Researcher: A lone glutamate on a helix stands out among the leucines, alanines and arginines of this site, on a DUF6894 domain-containing protein from Sphingomonas. The binder is an antibody Fv.

Target sequence: MPAYSFHLCTLDTSRPIKNDHHEFPDVGAALAEAARIGRGMIRQRVRRKPCELRARLDVRDEGDAPVARILLAELARQMS

Starting design: VH: EVQLVESGGGLVQPGGSLRLSCAASGFTYNIPNMHWVRQAPGKGLEWVAYILALFEYTYYADSVKGRFTISADTSKNTAYLQMNSLRAEDTAVYYCARLKVIDFIIFLIIVYWGQGTLVTVSS VL: DIQMTQSPSSLSASVGDRVTITCRASQSISRALAWYQQKPGKAPKLLIYSTDKLQSGVPSRFSGSRSGTDFTLTISSLQPEDFATYYCQQHYNNLYTFGQGTKVEIK

Here is the predicted structure of the unmutated complex.
Amino acid sequence: MPAYSFHLCTLDTSRPIKNDHHEFPDVGAALAEAARIGRGMIRQRVRRKPCELRARLDVRDEGDAPVARILLAELARQMS
Amino acid sequence: EVQLVESGGGLVQPGGSLRLSCAASGFTYNIPNMHWVRQAPGKGLEWVAYILALFEYTYYADSVKGRFTISADTSKNTAYLQMNSLRAEDTAVYYCARLKVIDFIIFLIIVYWGQGTLVTVSS
Amino acid sequence: DIQMTQSPSSLSASVGDRVTITCRASQSISRALAWYQQKPGKAPKLLIYSTDKLQSGVPSRFSGSRSGTDFTLTISSLQPEDFATYYCQQHYNNLYTFGQGTKVEIK
């Protein structure tokens, strides 16, 4: 099964959400999980800061190439 | 249905300036994240610049860095390329182009292209 | 920066021929390689992305493959509408580098 990783990125920083690549049936399943993670970040209201909405959630393949991005500000706009 | 329309091309002298516009319409995703790609007459494609409009994150090819500035106006769903200190080698058709977007997901693949606008830098 | 080197720069072929175009990346780009077709006076059209994924509406005679940093576009049986210039393009980083192009001509 193909594996993907998730990274929270700003202009000059990137951090993994989980430390390892995770197996999914296909890229669509990985994107669904990325969307779930992104919505969780937006719905979590413990400490909401403008800089956190200026982040993107990257889905990367096993070679660390980004295959898709979720802009958290755009996802938050669509949720409201 | 979806359209990207470039404007602002023309004839300009070396050292001059020109501002290109790229208006997007018909997209369900109305944030003007945009690429500029140019093609000199009889030559290949050269990527120029990219903007993530909501964040104003910008990226430039080395050949234009410091001379070109990409920007966007989200209220008009429009991106701009300000070109300063123009040189003869900047003569090209300039395309605006957009990545594939499904809902809130941006794929790292250029799919949508405008018709191009010609910039001629000549004495 | 990532350089993309295409070969050949041009080729002549007949309808029905198998055509192969190669593109080499100057460093590893994983599978992040796209192929575009461009006809005179028109904007480029995406054919293949992520090495071997066909874009919607693209005929199955187009295919892509990879061996390390060497990528290949194959047209299994050339059709009259396939005479065009073809470009590879990396989508591994934020710089989106194109190859210099391959012109496919009739005959």
């Amino acid at each position: 099964m193909p594996a993907y990783s998730f990274h929270l990125c700003t202009l000059d920083t990137s951090r993994p959400i989980k430390n390892d690549h995770h197996e999914f049936p296909d890229v669509g399943a990985a994107l669904a999980e990325a969307a779930r993670i992104g919505r969780g970040m937006i719905r979590q209201r413990v400490r909401r800061k403008p800089c956190e909405l200026r982040a993107r959630l990257d889905v990367r393949d096993e070679g660390d190439a980004p295959v898709a991005r979720i802009l958290l500000a755009e996802l938050a706009r669509q949720m409201s | 249905e979806v359209q990207l329309v470039e404007s602002g091309g023309g004839l300009v002298q070396p050292g001059g300036s020109l501002r290109l516009s790229c208006a997007a319409s018909g997209f369900t995703y109305n944030i003007p994240n945009m690429h500029w790609v140019r093609q000199a007459p009889g030559k290949g494609l050269e990527w120029v610049a990219y903007i993530l409009a909501l964040f104003e994150y910008t990226y430039y090819a080395d050949s234009v860095k410091g001379r070109f500035t990409i920007s966007a106006d989200t209220s008009k769903n429009t991106a701009y390329l300000q070109m300063n200190s123009l040189r003869a080698e900047d003569t090209a058709v300039y395309y605006c182009a957009r990545l594939k977007v499904i809902d809130f997901i941006i794929f790292l693949i250029i799919v949508y292209w405008g018709q191009g606008t010609l910039v001629t830098v000549s004495s | 920066d990532i350089q993309m080197t295409q070969s050949p720069s041009s080729l002549s072929a007949s309808v029905g021929d198998r055509v192969t175009i190669t593109c080499r990346a100057s460093q590893s780009i994983s599978r992040a390689l796209a192929w575009y077709q461009q006809k005179p006076g028109k904007a480029p059209k995406l054919l293949i992305y992520s090495t071997d994924k066909l874009q919607s509406g693209v005929p199955s005679r187009f295919s892509g493959s990879r061996s390390g940093t060497d990528f290949t576009l194959t047209i299994s049986s050339l059709q009259p509408e396939d005479f065009a210039t073809y470009y590879c393009q990396q989508h591994y980083n934020n710089l989106y580098t194109f190859g210099q192009g391959t012109k496919v001509e009739i005959k």

How do they meet?

Modeller: All structures and changes in binding here come from computer prediction, with none measured at the bench. Numbering is sequential along each chain. Binder residues are marked heavy or light, and unmarked residues are the target's.

CDR-H3 runs along a target strand, where heavy I106 makes a backbone hydrogen bond with R69, while heavy F104 and heavy F107 cover hydrophobic surface nearby. CDR-H2 meets L11, R54 and A73, heavy Y29 rests against the glutamate, E74, and the light chain reaches the loop around G63. Each candidate is built on and compared with the template, the best design so far.

Researcher: What comes of heavy D103G with light H91Y?

Modeller: Predicted binding is stronger, and both mutations enter the template. The two positions, in CDR-H3 and CDR-L3, only graze the target before and after. Heavy F104 gains a backbone hydrogen bond with L71 and packing against E74. Glycine may help the loop settle, but neither mutation is tested alone.

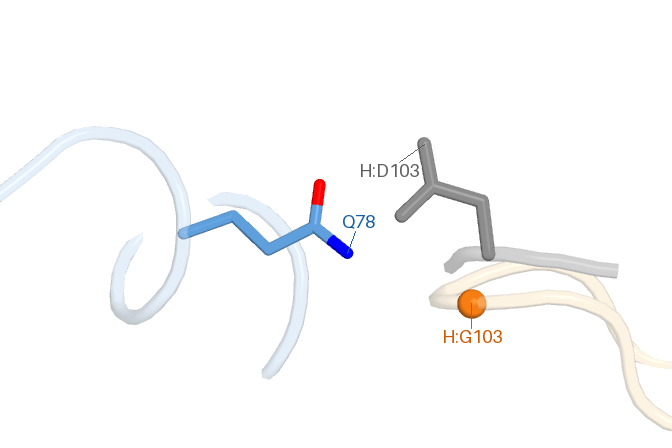
Heavy D103G is shown with the old residue in gray, the new one in orange and target Q78 in blue. The close-ups each come from a single predicted structure, whose polar contacts are dashed; only those that persist from model to model count as bonds in the text.

Researcher: And heavy Y29R, heavy L52D and heavy F104T together?

Modeller: They leave predicted binding about level, so the template stays. Heavy D52 forms a salt bridge with R56. However, heavy R29 loses the tyrosine's contacts with E74 and Q78, and heavy T104 gives up A35, I70 and the backbone bond to L71. The gains and losses may cancel.

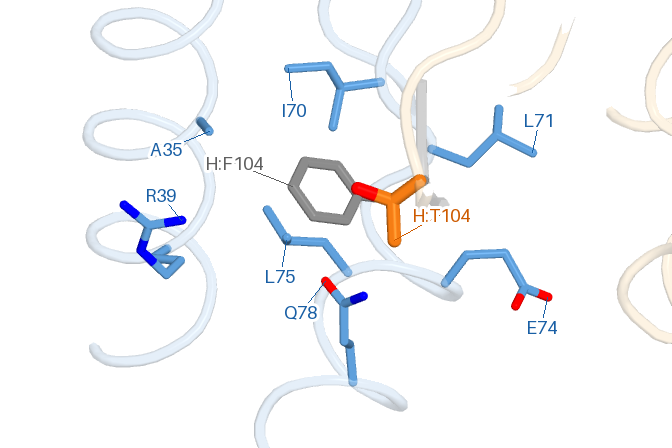
Heavy F104T is shown among target A35, I70, L71, E74, L75 and Q78.

Researcher: What does heavy F55L do?

Modeller: It makes predicted binding stronger and is carried forward. This CDR-H2 leucine keeps the phenylalanine's packing against R54 and A55, adding contact with L71 and a backbone hydrogen bond to R54. Heavy Y29 and heavy N33 gain hydrogen bonds to E74, although heavy F104 loses its bond to L71. A smaller, branched side chain probably seats the loop better.

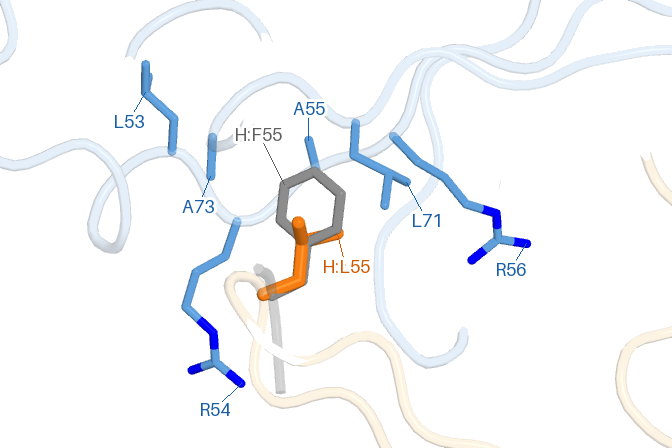
Heavy F55L appears beside target R54, A55 and L71, with the old binder laid onto the new pose.

Researcher: How about heavy P32F?

Modeller: Predicted binding is essentially unchanged, as is the template. Neither residue at this CDR-H1 position touches the target consistently. Other residues gain contacts with L71 and lose hydrogen bonds to E74, apparently an even trade.

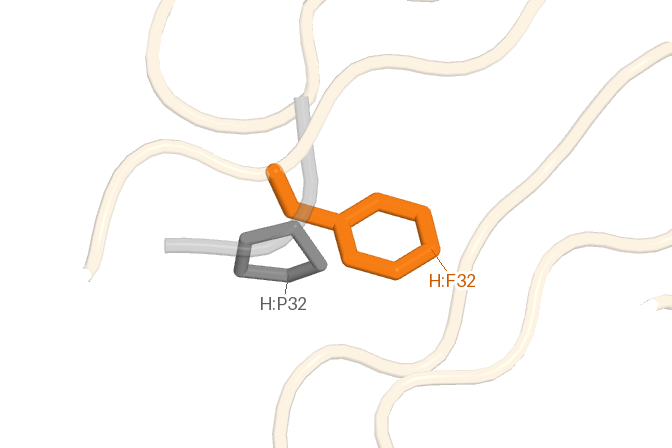
Heavy P32F is shown with no target residue close enough to draw.

Researcher: Suppose heavy P32F comes with heavy L52F.

Modeller: Then predicted binding is weaker, and the pair is dropped. Heavy L52 in CDR-H2 lies against L71, whereas its replacement only brushes R69. Since heavy P32F alone is neutral, the ring at heavy 52 probably fits poorly in this setting.

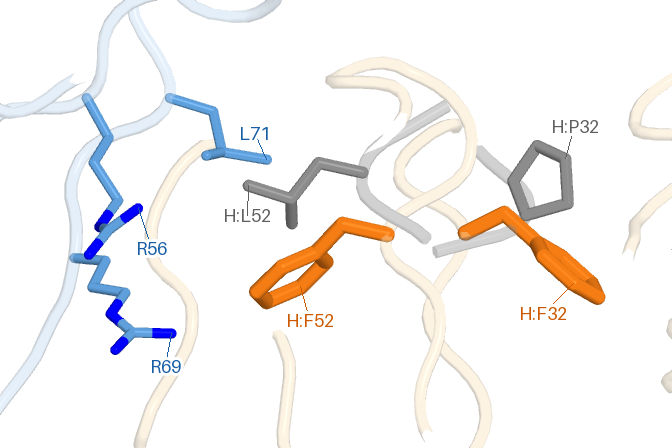
Heavy L52F and heavy P32F appear with target R56, R69 and L71.

Researcher: What about heavy N33Y plus heavy Y57M?

Modeller: The template stays, because predicted binding is weaker. Heavy 33, in CDR-H1, swaps a hydrogen bond to E74 for one to R69. In CDR-H2, methionine keeps L11 and reaches R56, but loses the tyrosine's packing against T10 and R54 and its hydrogen bond to the R54 backbone. Either mutation could be responsible.

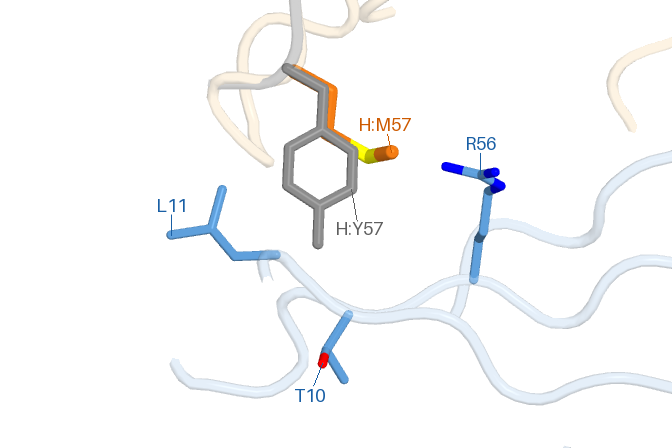
Heavy Y57M appears near target T10, L11 and R56, with the old binder laid onto the new pose.

Researcher: How does heavy L55Y fare with light A32S?

Modeller: This candidate has weaker predicted binding and is set aside. The tyrosine retains the leucine's contacts and adds hydrogen bonds to the backbone of L53, A55, L72 and A73. Light 32, in CDR-L1, skims A65 and P66 either way. The contacts do not explain the loss.

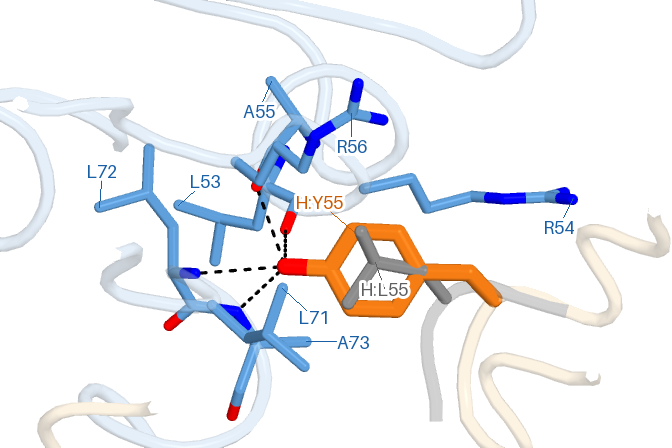
Heavy L55Y is shown with target L53, R54, A55, L71, L72 and A73.

Researcher: What follows from heavy G103S and heavy F107V?

Modeller: Predicted binding is far weaker, so neither is kept. Heavy S103 gains a hydrogen bond to Q78, but where heavy F107 covers L31 and A68, valine scarcely reaches V67. It is probably too short for that hydrophobic patch, though losing glycine's flexibility could also hurt CDR-H3.

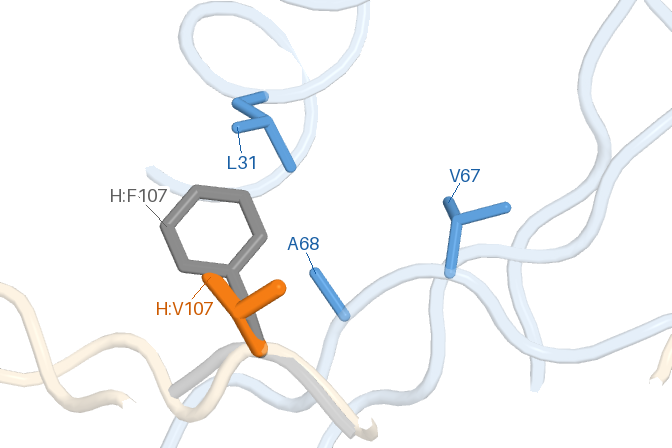
Heavy F107V is shown with target L31, V67 and A68.

Researcher: And heavy L52F combined with heavy Y57E?

Modeller: There is little change in predicted binding, and the template stands. Heavy E57 trades the tyrosine's contacts with T10, L11 and R54 for a salt bridge with R56. Heavy F52 here lies against both R56 and L71, which suggests that its fit depends on its neighbours.

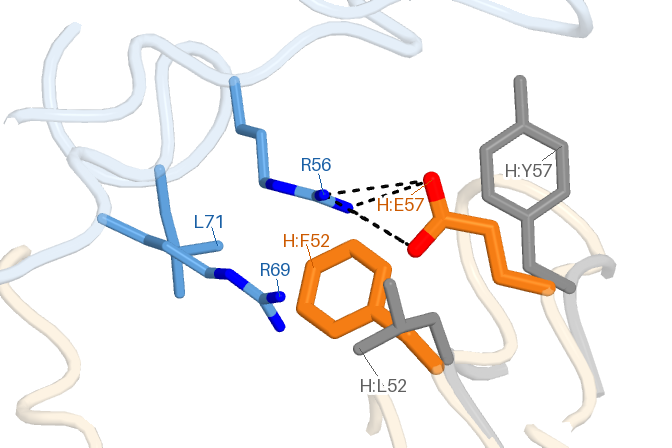
Heavy Y57E and heavy L52F appear with target R56, R69 and L71, with the old binder laid onto the new pose.

Researcher: What happens with heavy L54K and heavy L108W?

Modeller: Predicted binding comes out weaker, and both are discarded. In CDR-H2, the lysine abandons the leucine's packing against A73 and E74 and forms no salt bridge. In CDR-H3, the tryptophan keeps P66, A68 and R69 but loses V67. Lost packing at either position could account for it.

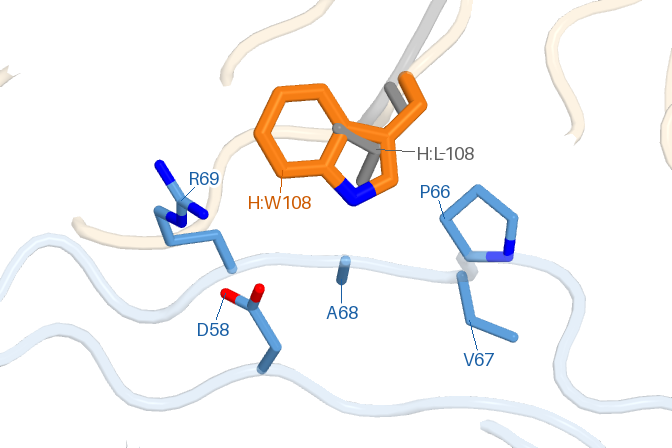
Heavy L108W is shown beside target P66, V67, A68 and R69.

Researcher: How about heavy F107N, light S30A and light Y96W?

Modeller: Together they give weaker predicted binding, leaving the template in place. The small, polar heavy N107 loses L31 and A68, as valine does, again suggesting that this patch needs covering. But light A30 in CDR-L1 also exchanges a hydrogen bond to the G63 backbone for contact with D64, and light W96 in CDR-L3 loses a faint touch on R69.

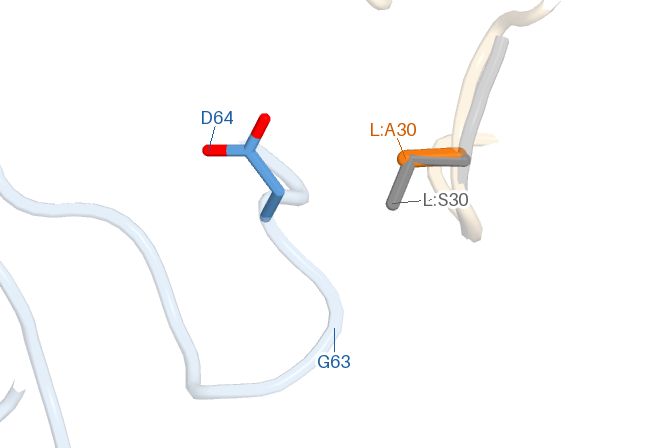
Light S30A appears by target G63 and D64, with the old binder laid onto the new pose.

Researcher: What of heavy P32F, heavy N33D and heavy L108M?

Modeller: Predicted binding is stronger, making this the template. Heavy F32 and heavy D33 have no lasting target contact, so the bond from heavy N33 to E74 goes. Heavy N30 now hydrogen-bonds to E74 and lies against it and R77, while heavy Y29 releases E74. Heavy M108 keeps P66, V67 and R69 but loses A68. A rearranged CDR-H1 may help, though no single mutation can take the credit.

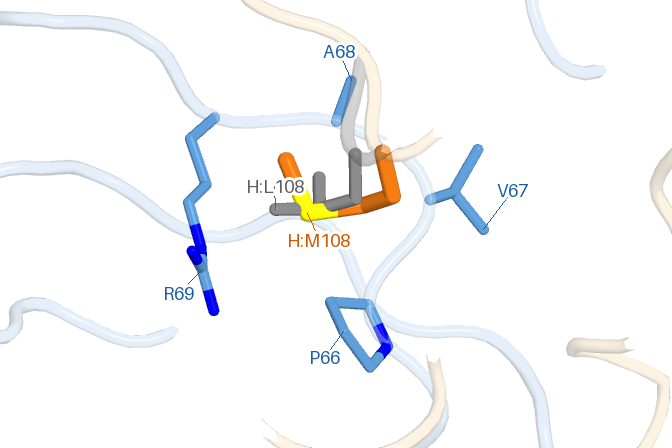
Heavy L108M is shown beside target P66, V67, A68 and R69.

Researcher: What does heavy F104N do alone?

Modeller: It makes predicted binding weaker, so phenylalanine stays. Asparagine preserves the backbone bond to L71, which this template has regained, and adds a hydrogen bond to Q78, but loses A35 and I70. The polar contact apparently cannot repay that hydrophobic packing.

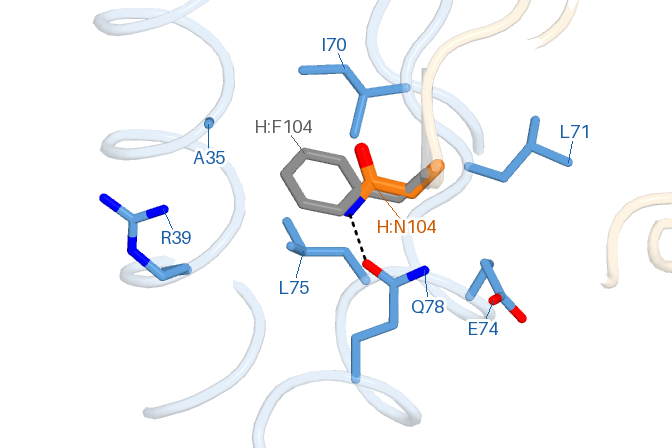
Heavy F104N is shown among target A35, I70, L71, E74, L75 and Q78.

Researcher: And heavy I31W, heavy L52I and heavy Y59W?

Modeller: With these, predicted binding is weaker, and none is adopted. Heavy W31 still meets L71 and E74, heavy I52 still meets L71, and heavy W59 in CDR-H2 sits more firmly against L11. However, heavy N30 loses E74 and R77, perhaps because the bulky tryptophan next to it displaces CDR-H1.

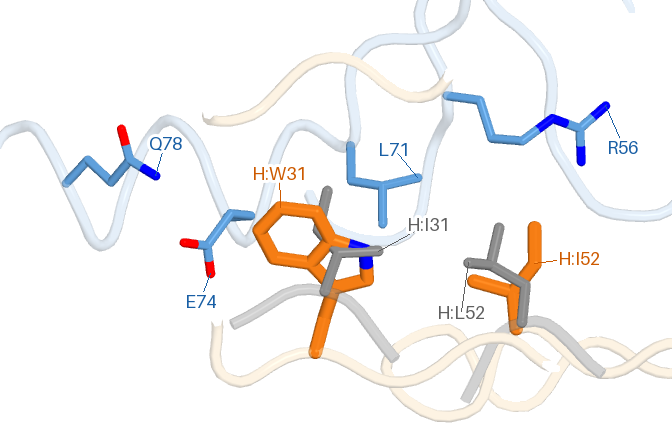
Heavy I31W and heavy L52I appear with target R56, L71, E74 and Q78.

Researcher: How does heavy F107M fare with light Y92S?

Modeller: Predicted binding is weaker than the template's, so both rings remain. Methionine only skims L31 and A68, which phenylalanine covers. In CDR-L3, serine loses the tyrosine's hydrogen bond to the G63 backbone and its packing against D64 and A65. Both losses may contribute.

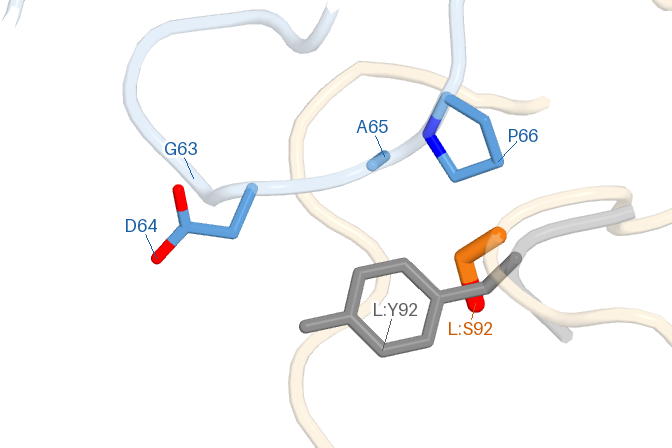
Light Y92S is shown with target G63, D64, A65 and P66.

Researcher: What about heavy I31T by itself?

Modeller: The result is weaker predicted binding, and isoleucine is retained. Threonine keeps L71 but loses E74. Heavy N30 and heavy L54 also lose packing against E74, suggesting that the larger, nonpolar isoleucine helps hold both loops against the helix.

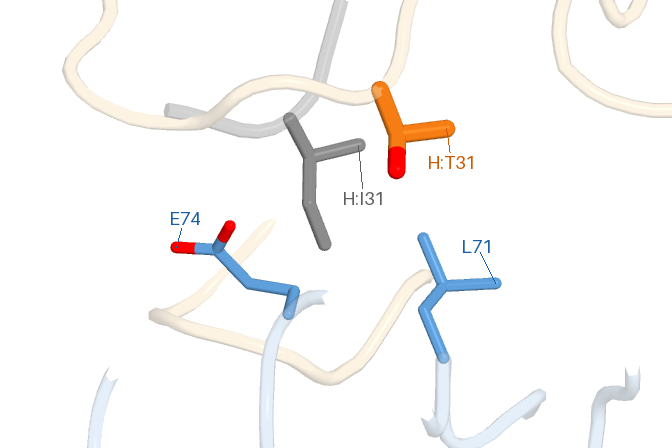
Heavy I31T is shown with target L71 and E74.

Researcher: And heavy N30D, heavy L52I and heavy Y57T?

Modeller: Predicted binding is weaker, and the template holds. Heavy D30 gains a salt bridge with R77, but replaces a hydrogen bond to E74 with a nearby like charge. Heavy I52 loosens from L71, and heavy T57 loses the tyrosine's hydrogen bonds to the L11 and R54 backbone, only grazing L11. Repulsion and lost contacts are both plausible causes.

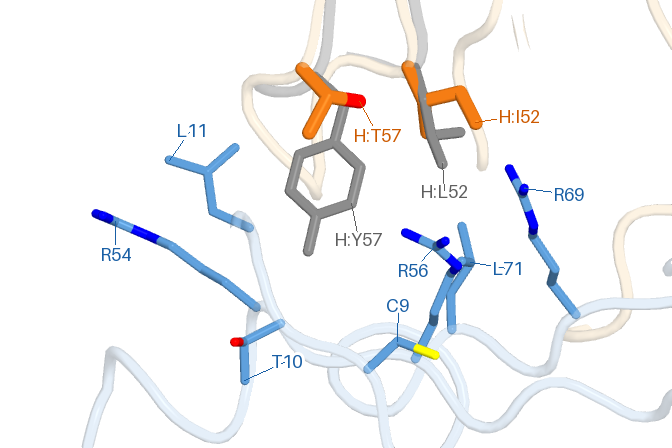
Heavy Y57T and heavy L52I appear with target T10, L11, R54, R69 and L71, with the old and new side chains drawn.

Researcher: Which design is best overall?

Modeller: It is the one carrying heavy P32F, heavy N33D, heavy F55L, heavy D103G, heavy L108M and light H91Y. Its predicted binding is far stronger than the starting design's, and its interface is modelled with confidence.

Final design: VH: EVQLVESGGGLVQPGGSLRLSCAASGFTYNIFDMHWVRQAPGKGLEWVAYILALLEYTYYADSVKGRFTISADTSKNTAYLQMNSLRAEDTAVYYCARLKVIGFIIFMIIVYWGQGTLVTVSS VL: DIQMTQSPSSLSASVGDRVTITCRASQSISRALAWYQQKPGKAPKLLIYSTDKLQSGVPSRFSGSRSGTDFTLTISSLQPEDFATYYCQQYYNNLYTFGQGTKVEIK

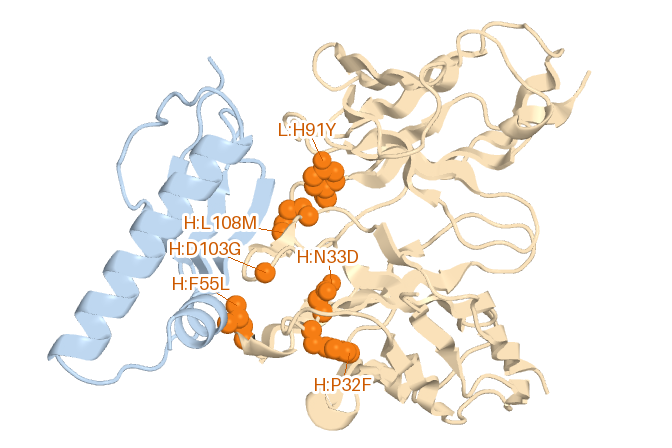
The whole final complex shows the target in pale blue and the binder in pale orange, with side chains that differ from the start as orange spheres.

Researcher: What does this target want from a binder?

Modeller: The predictions favor a hydrophobic CDR-H3 whose backbone pairs with R69 and L71. That means phenylalanine at heavy 104 over A35 and I70, another at heavy 107 over L31 and A68, and methionine or leucine at heavy 108. Around L71 and E74 they favor medium aliphatic side chains: isoleucine at heavy 31 and leucines at heavy 52, heavy 54 and heavy 55.

At the edges, they favor a neutral hydrogen-bond partner for E74, such as heavy N30, and tyrosines that reach target backbone at heavy 57 and light 92, although heavy E57 is tolerated alongside heavy F52. They argue against shrinking the CDR-H3 rings, putting bulky rings at heavy 31 or heavy 55, and placing an acid at heavy 30, though much of that evidence comes from combined mutations.